The target is an N-acetyltransferase from Apilactobacillus, or possibly one domain of it: MQFSYDQENIYLIDNDYAIAKANFTVKNNILSINHIIVEKQYRGKGIARQLMLEVIKYSEKNNLLICPICEYAKMFFKHNSKYDHLLNN

The starting binder is a nanobody: QVQLVESGGGMVQPGGSLRLSCAASGFWIHMNDMSWVRRAPGKGPEWVSTIADFIGTTYYADSVKGRFTISRDNAKNTLYLQMNSLKPEDTALYYCARNSADSTALEAMTYWGQGTQVTVSS

Structure prediction before any mutation:
């Protein structure tokens, strides 16, 4: 499996097919995480967490702060305070 | 790099049919809302149809309902527009577009193809 990127999404790819994505918007050096989608047959396998870690890596590489909009992203940062330095405040 | 390439346009008589294709690369169409938009001579862009990302629900402008069908082949990463019962007023340059994640407005579509010309005339 590998990650792929465009201006609005980070995709997780399996056999040249996107099985999941993290959707985001970048404005004023803030990356807002809007929603995370995982195909039904791939749910419960830690994929949403893998996408969150990749969003963090992407944000660090591009010097972006993060605004968690979707509920999964909010809960991720709540339970992983070591990433609080990336939060937009 | 995101790219959209339309094809399948041409000249057809009123009442005829055409199928447009849009080959997508650099992203996956099943993970994005995709639209067809047309621009008639001397007019601004007009939304025609949208297929929603994951679920695949289809939406149509009133002017094309019952005549046009949007579809996709996710394995080929290709979007289609089947146009039946064509009328002279369907004459336009037809574009494939990806909808913006934070907007459904026509002006906020993030990626466009070059367009394919459809001409309906006697």
């Amino acid at each position: 499996m590998q990650f792929s990127y465009d201006q609005e999404n980070i995709y997780l790819i399996d056999n040249d097919y996107a099985i999941a994505k993290a959707n985001f918007t970048v404005k004023n050096n803030i990356l807002s995480i809007n929603h995370i989608i995982v195909e039904k047959q791939y749910r419960g396998k830690g994929i949403a967490r893998q996408l969150m870690l990749e969003v963090i890596k992407y944000s660090e590489k591009n010097n972006l702060l993060i605004c968690p909009i979707c509920e999964y992203a909010k809960m991720f940062f709540k339970h992983n305070s070591k990433y609080d330095h990336l939060l937009n405040n | 790099q995101v790219q959209l390439v339309e094809s399948g346009g041409g000249m057809v008589q009123p009442g005829g049919s055409l199928r447009l294709s849009c080959a997508a690369s650099g992203f996956w169409i099943h993970m994005n809302d995709m639209s067809w938009v047309r621009r008639a001579p001397g007019k601004g862009p007009e939304w025609v149809s949208t297929i929603a990302d994951f679920i695949g629900t289809t939406y149509y402008a009133d002017s094309v309902k019952g005549r046009f069908t949007i579809s996709r082949d996710n394995a080929k990463n290709t979007l289609y527009l089947q146009m039946n019962s064509l009328k002279p007023e369907d004459t336009a340059l037809y574009y494939c577009a990806r909808n913006s994640a934070d907007s459904t407005a026509l002006e906020a579509m993030t990626y466009w193809g070059q367009g394919t010309q459809v001409t309906v005339s006697s």

The site lies mostly on the target's strands, around Tyr11 and the stretch from Tyr17 to Lys21, with acidic Asp6, Glu8 and Glu39 in adjoining loops. Residues are numbered sequentially along each chain, without an antibody scheme. Every structure and every effect on binding here comes from computation, and none is measured.

## Trial 1: positions 30 and 101

The binder's His30, in CDR1, rests against target Tyr17 and Ala18 and hydrogen-bonds to the latter's backbone. Ala101, in CDR3, grazes target Glu8 and Asn23. What happens to affinity with arginine in place of His30 and glycine in place of Ala101?

Predicted affinity falls, so the start remains the running best. The variant has no reliable pose, and neither substitution can be singled out.

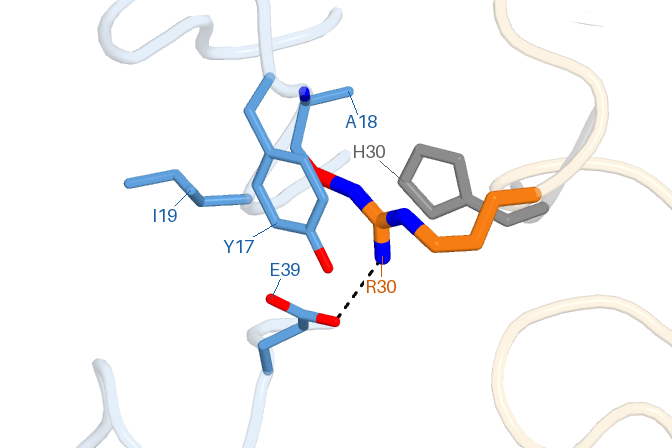
Arginine in place of His30 near target Tyr17, Ala18 and Glu39, with the old side chain gray, the new orange and the target's residues blue. Here and below, any dashes link polar atoms that lie close in one sampled model; the discussion ignores those that don't recur across predictions.

## Trial 2: position 102

In CDR3, Asp102 forms a salt bridge with target Lys27. Is arginine in place of Asp102 predicted to strengthen binding?

Yes, greatly, and this becomes the running best. Arg102 only brushes target His35, but binder Val2 now meets target Asp6, and binder Thr110 hydrogen-bonds to target Glu8. Reversing the charge may suit this acidic site.

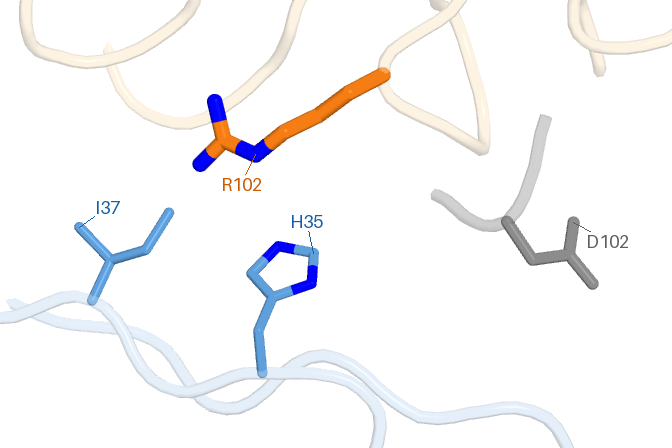
Arginine in place of Asp102 near target His35 and Ile37, with the old binder laid onto the new pose.

## Trial 3: position 30

The binder's His30 still lies against target Tyr17 and Ala18. Would you rate leucine in place of His30 positive, negative or null for affinity?

Strongly negative, by prediction, and it is dropped. No dependable pose emerges, though leucine lacks both the ring and the side-chain hydrogen bond, and either may matter.

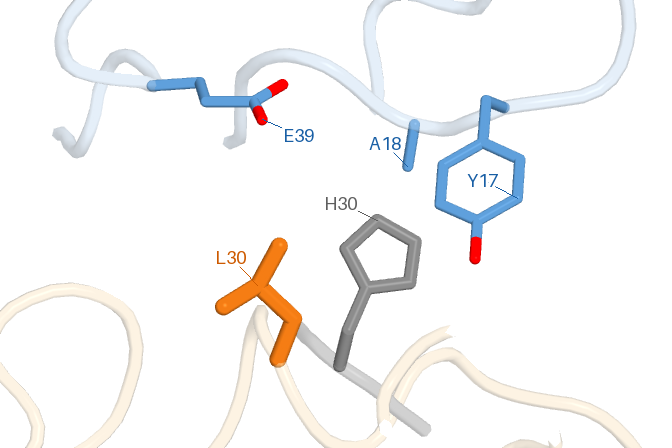
Leucine in place of His30 near target Tyr17, Ala18 and Glu39.

## Trial 4: positions 26 and 32

In CDR1, Gly26 skims target Asp6, while Asn32 hydrogen-bonds to target Asn9 and Tyr11. Leucine in place of Gly26, with glycine in place of Asn32: good idea or bad?

Bad; predicted binding drops sharply, and neither is kept. The binder's placement becomes uncertain. Lost hydrogen bonds or a distorted loop could be responsible.

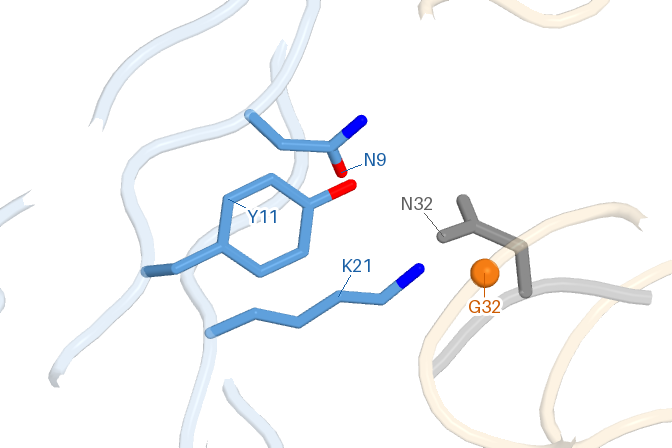
Glycine in place of Asn32 near target Asn9, Tyr11 and Lys21.

## Trial 5: position 30

Recall the bond from binder His30 to target Ala18. Does arginine in place of His30, this time alone, give the target a stronger partner?

No, a much weaker one is predicted, with no convincing pose, so histidine stays. Arginine can donate hydrogen bonds but may be too long here.

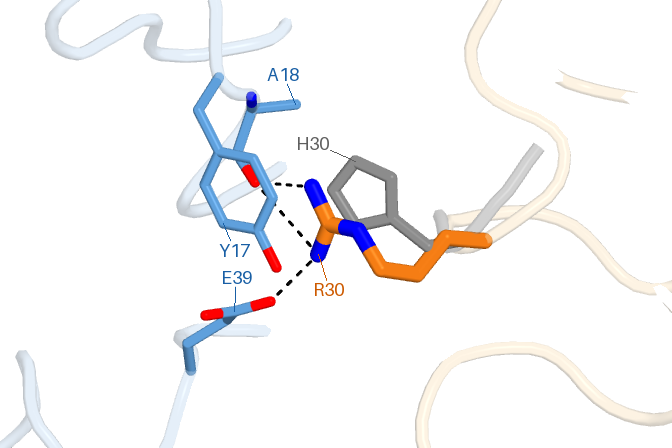
Arginine in place of His30 near target Tyr17, Ala18 and Glu39.

## Trial 6: position 30

Consider asparagine in place of His30, the binder's ring against target Tyr17 and Ala18. Is this variant stronger or weaker than the running best?

Weaker, as modelled, and it is set aside. Asparagine keeps the backbone bond and adds one to target Glu39, but the packing disappears, as does binder Thr110's bond to target Glu8. Hydrogen bonding alone apparently cannot replace the ring.

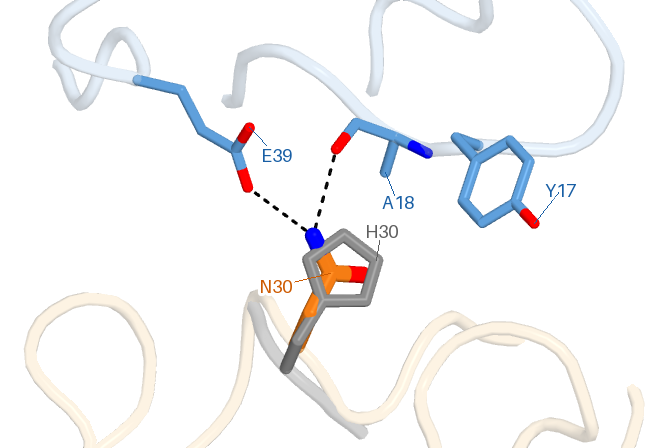
Asparagine in place of His30 near target Tyr17, Ala18 and Glu39.

## Trial 7: position 31

Met31, in CDR1, nestles among target Tyr11, Ala18, Ile19, Ala20, Lys21 and Glu39, its backbone hydrogen-bonded to that lysine. What happens to affinity with histidine in place of Met31?

Computed affinity falls steeply, and methionine stays. No trustworthy pose results; a rigid, polar ring probably fits poorly where a flexible, hydrophobic chain lies.

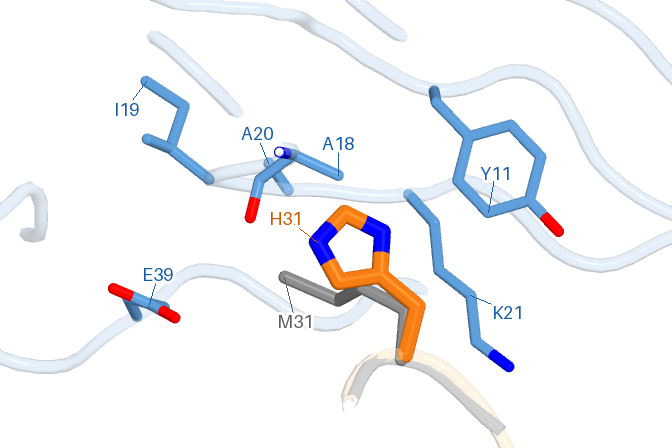
Histidine in place of Met31, overlaid on the earlier pose, near target Tyr11, Ala18 and Lys21.

## Trial 8: positions 54 and 100

Phe54, in CDR2, leans on target Ile37 and Glu39, while Ser100, in CDR3, scarcely reaches target Glu8. Is stronger binding predicted with valine in place of Phe54 and asparagine in place of Ser100?

Yes, and both join the running best. Val54 retains only target Ile37, while Asn100 lies against target Glu8 and hydrogen-bonds to target Asn23. Binder Asp53 trades its salt bridge with target Lys21 for contact with target Ile37, binder Asn32 bonds to that lysine, and binder Arg102 settles on target His35. The new polar contacts may help, but neither substitution is tested alone.

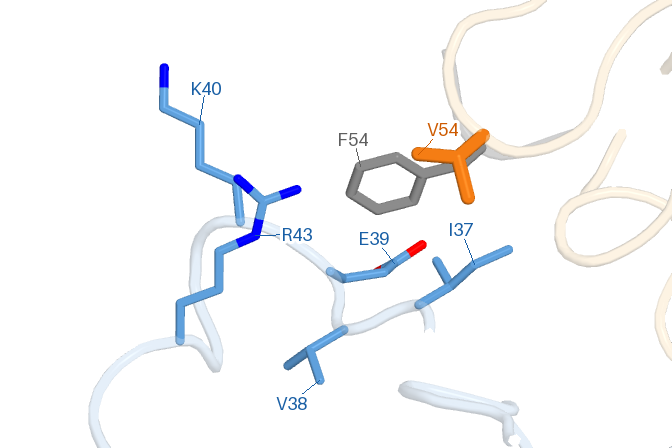
Valine in place of Phe54 near target Ile37 and Glu39.

## Trial 9: position 28

Trp28, in CDR1, covers target Ser4, Tyr11, Ile13 and Ala18 and hydrogen-bonds to the backbone of target Asp16. Is isoleucine in place of Trp28 positive, negative or null?

Heavily negative for predicted affinity, so tryptophan remains. The variant cannot be placed with confidence. Isoleucine presumably covers too little surface, and its side chain donates no hydrogen bond.

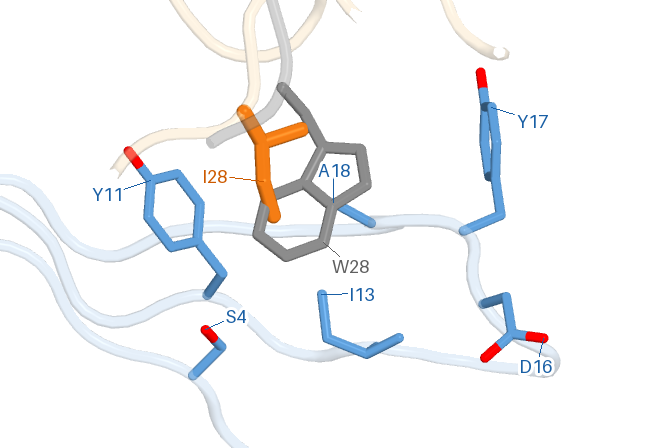
Isoleucine in place of Trp28 near target Ser4, Tyr11, Ile13 and Asp16.

## Trial 10: position 27

Phe27, also in CDR1, makes only glancing contact with target Asp6 and Tyr11. Is tyrosine in place of Phe27 a good idea or a bad one?

A bad one; modelled binding plunges, and it is discarded. With no reliable pose, the contacts do not explain why one hydroxyl costs so much.

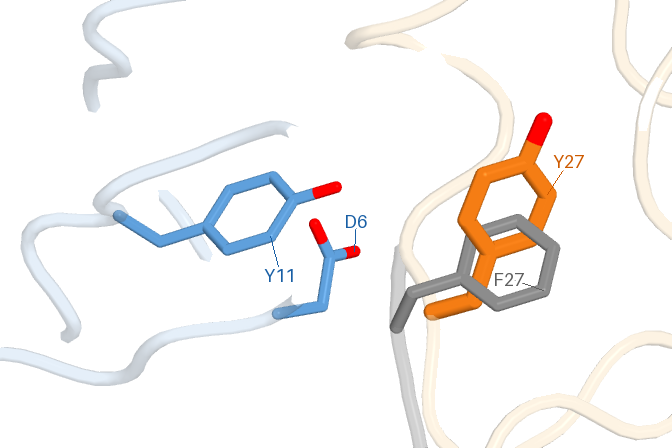
Tyrosine in place of Phe27 near target Asp6 and Tyr11.

## Trial 11: position 33

Asp33, in CDR1, has no lasting contact with the target. Does tryptophan in place of Asp33 make a stronger partner?

Yes, a stronger one is predicted, and it becomes the running best. Trp33 makes no consistent contact either, but binder Phe27 now rests on target Tyr11. The benefit may be indirect, through loop shape or the removal of negative charge.

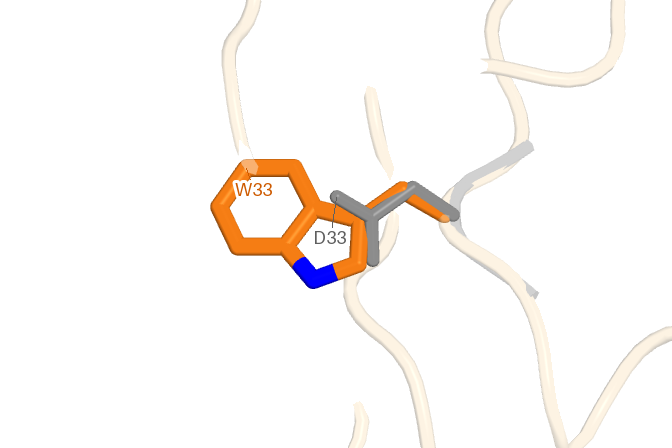
Tryptophan in place of Asp33, with no target residue close enough to draw.

## Trial 12: positions 32 and 100

Binder Asn32 now hydrogen-bonds to target Asn9, Tyr11 and Lys21, and binder Asn100 engages target Glu8 and Asn23. With phenylalanine in place of Asn32 and serine in place of Asn100, is binding stronger or weaker?

Far weaker, by prediction, so both asparagines stay. Phe32 lies against target Tyr11 without those bonds, and Ser100 holds no steady contact. Binder Val54 gains contact with target Glu39 while binder Met31 loses it, and binder Val2 and Phe27 lose their packing. The missing hydrogen bonds, at either position or both, are a likely cause.

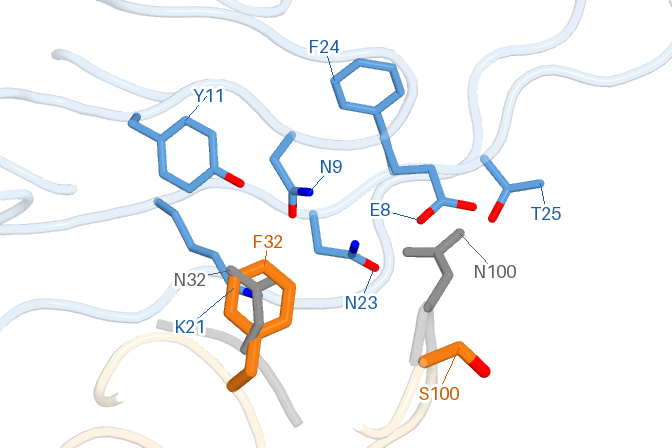
Phenylalanine in place of Asn32 and serine in place of Asn100 near target Glu8, Asn9, Tyr11, Lys21 and Asn23.

## Trial 13: position 55

Ile55, in CDR2, makes no sustained contact with the target. What does glutamate in place of Ile55 do to affinity?

Predicted affinity holds about steady, and the running best is unchanged. Glutamate does not engage the target either, which probably explains the indifference.

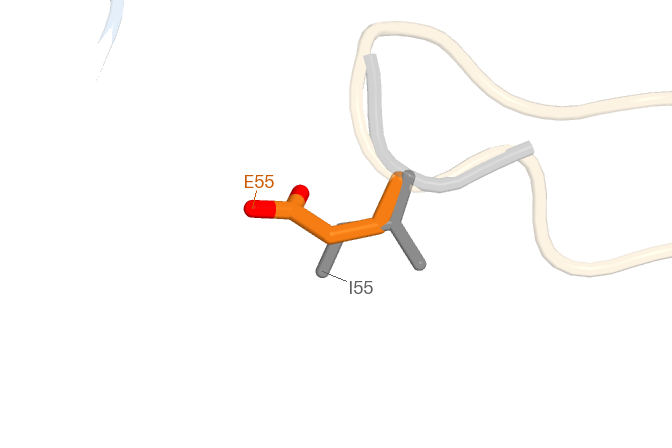
Glutamate in place of Ile55, with no target residue near enough to show.

## Trial 14: positions 31 and 100

Binder Met31's patch around target Ala20 now includes target Ile37, and binder Asn100 still bonds to target Asn23. Is tighter binding predicted with aspartate in place of Met31 and tyrosine in place of Asn100?

No, it appears far weaker, and both are dropped. No credible pose emerges. Burying a charge at position 31 could be costly, though the bulky tyrosine may contribute.

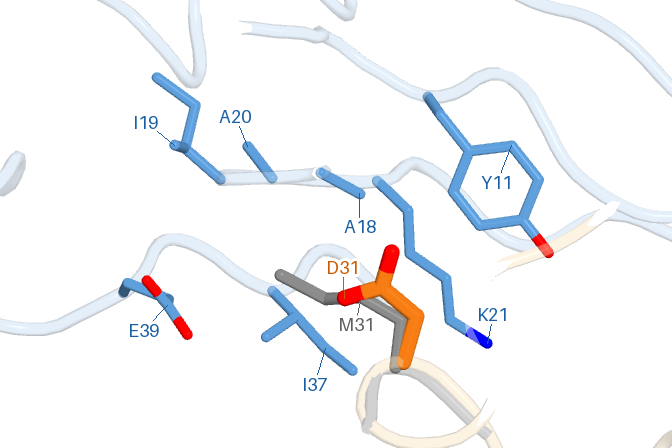
Aspartate in place of Met31, overlaid on the earlier pose, near target Tyr11, Ala20 and Ile37.

## Trial 15: position 98

Arg98, in CDR3, forms salt bridges with target Asp6 and Glu8 and a hydrogen bond with target Tyr11. How would you rate tyrosine in place of Arg98: positive, negative or null?

Negative for computed affinity, so arginine stays. Tyr98 finds no stable contact, and binder Val2, Phe27 and Trp28 each lose some packing. Binder Asn100 gains bonds to target Glu8 and Lys21, and binder Arg102 reaches target Ile37, but these apparently cannot replace the charge pairing.

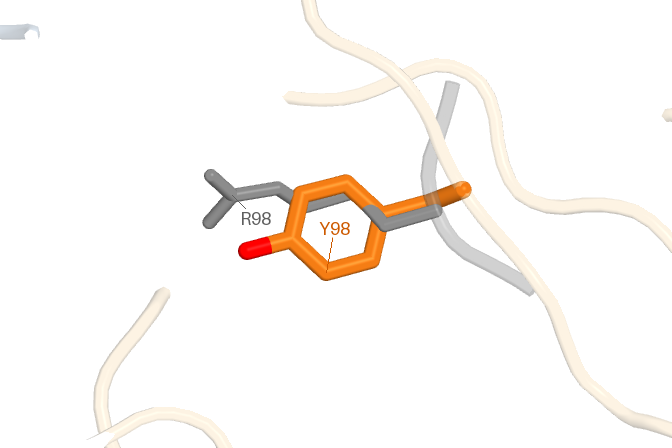
Tyrosine in place of Arg98, with the old binder laid onto the new pose and no target residue close enough to draw.

## Trial 16: position 30

Binder His30 now hydrogen-bonds to target Tyr17 in addition to its earlier contacts. Asparagine in place of His30 in this setting: good idea or bad?

Bad; expected binding drops sharply, and histidine remains. Asparagine again bonds to target Glu39 and the backbone of target Ala18, without the packing. Binder Trp28, Asn32 and Arg98 lose bonds to target Asp16, Asn9 and Tyr11, respectively, suggesting that the ring helps seat the wider interface.

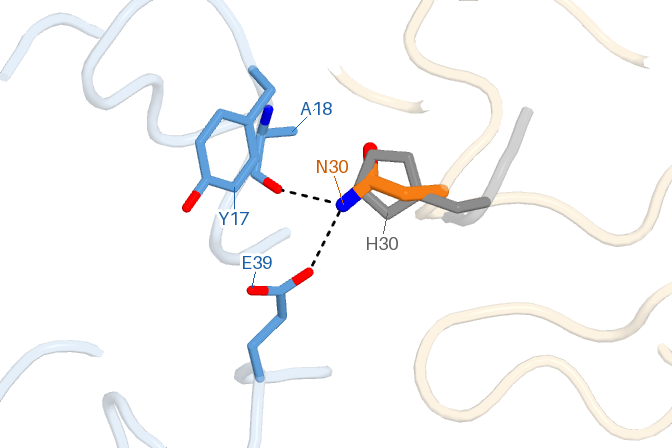
Asparagine in place of His30 near target Tyr17, Ala18 and Glu39.

## What the target wants

The best design comes from trial 11. It carries tryptophan in place of Asp33, valine in place of Phe54, asparagine in place of Ser100 and arginine in place of Asp102: QVQLVESGGGMVQPGGSLRLSCAASGFWIHMNWMSWVRRAPGKGPEWVSTIADVIGTTYYADSVKGRFTISRDNAKNTLYLQMNSLKPEDTALYYCARNNARSTALEAMTYWGQGTQVTVSS

It is predicted to bind far better than the start, with moderate confidence in its interface.

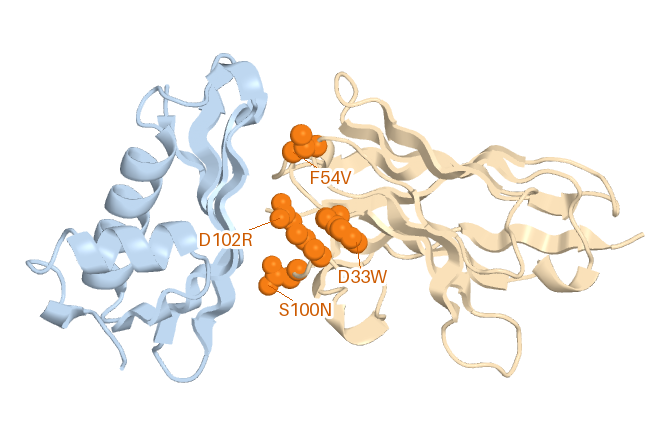
The final complex, with the target pale blue, the binder pale orange and side chains that differ from the start as orange spheres.

The predictions favor an interface carried by the binder's CDR1: a broad aromatic tryptophan at 28, a histidine that both packs and hydrogen-bonds at 30, a flexible hydrophobic methionine at 31 and a small polar asparagine at 32. In CDR3 they favor arginine at 98, facing target Asp6 and Glu8, and arginine over aspartate at 102. Binder Val54 and Asn100 help when introduced together, and Trp33 seems to help indirectly, while position 55 tolerates glutamate. They argue against giving up the rings at 28 and 30, adding a hydroxyl at 27, putting polar side chains at 31 or removing the positive charge at 98.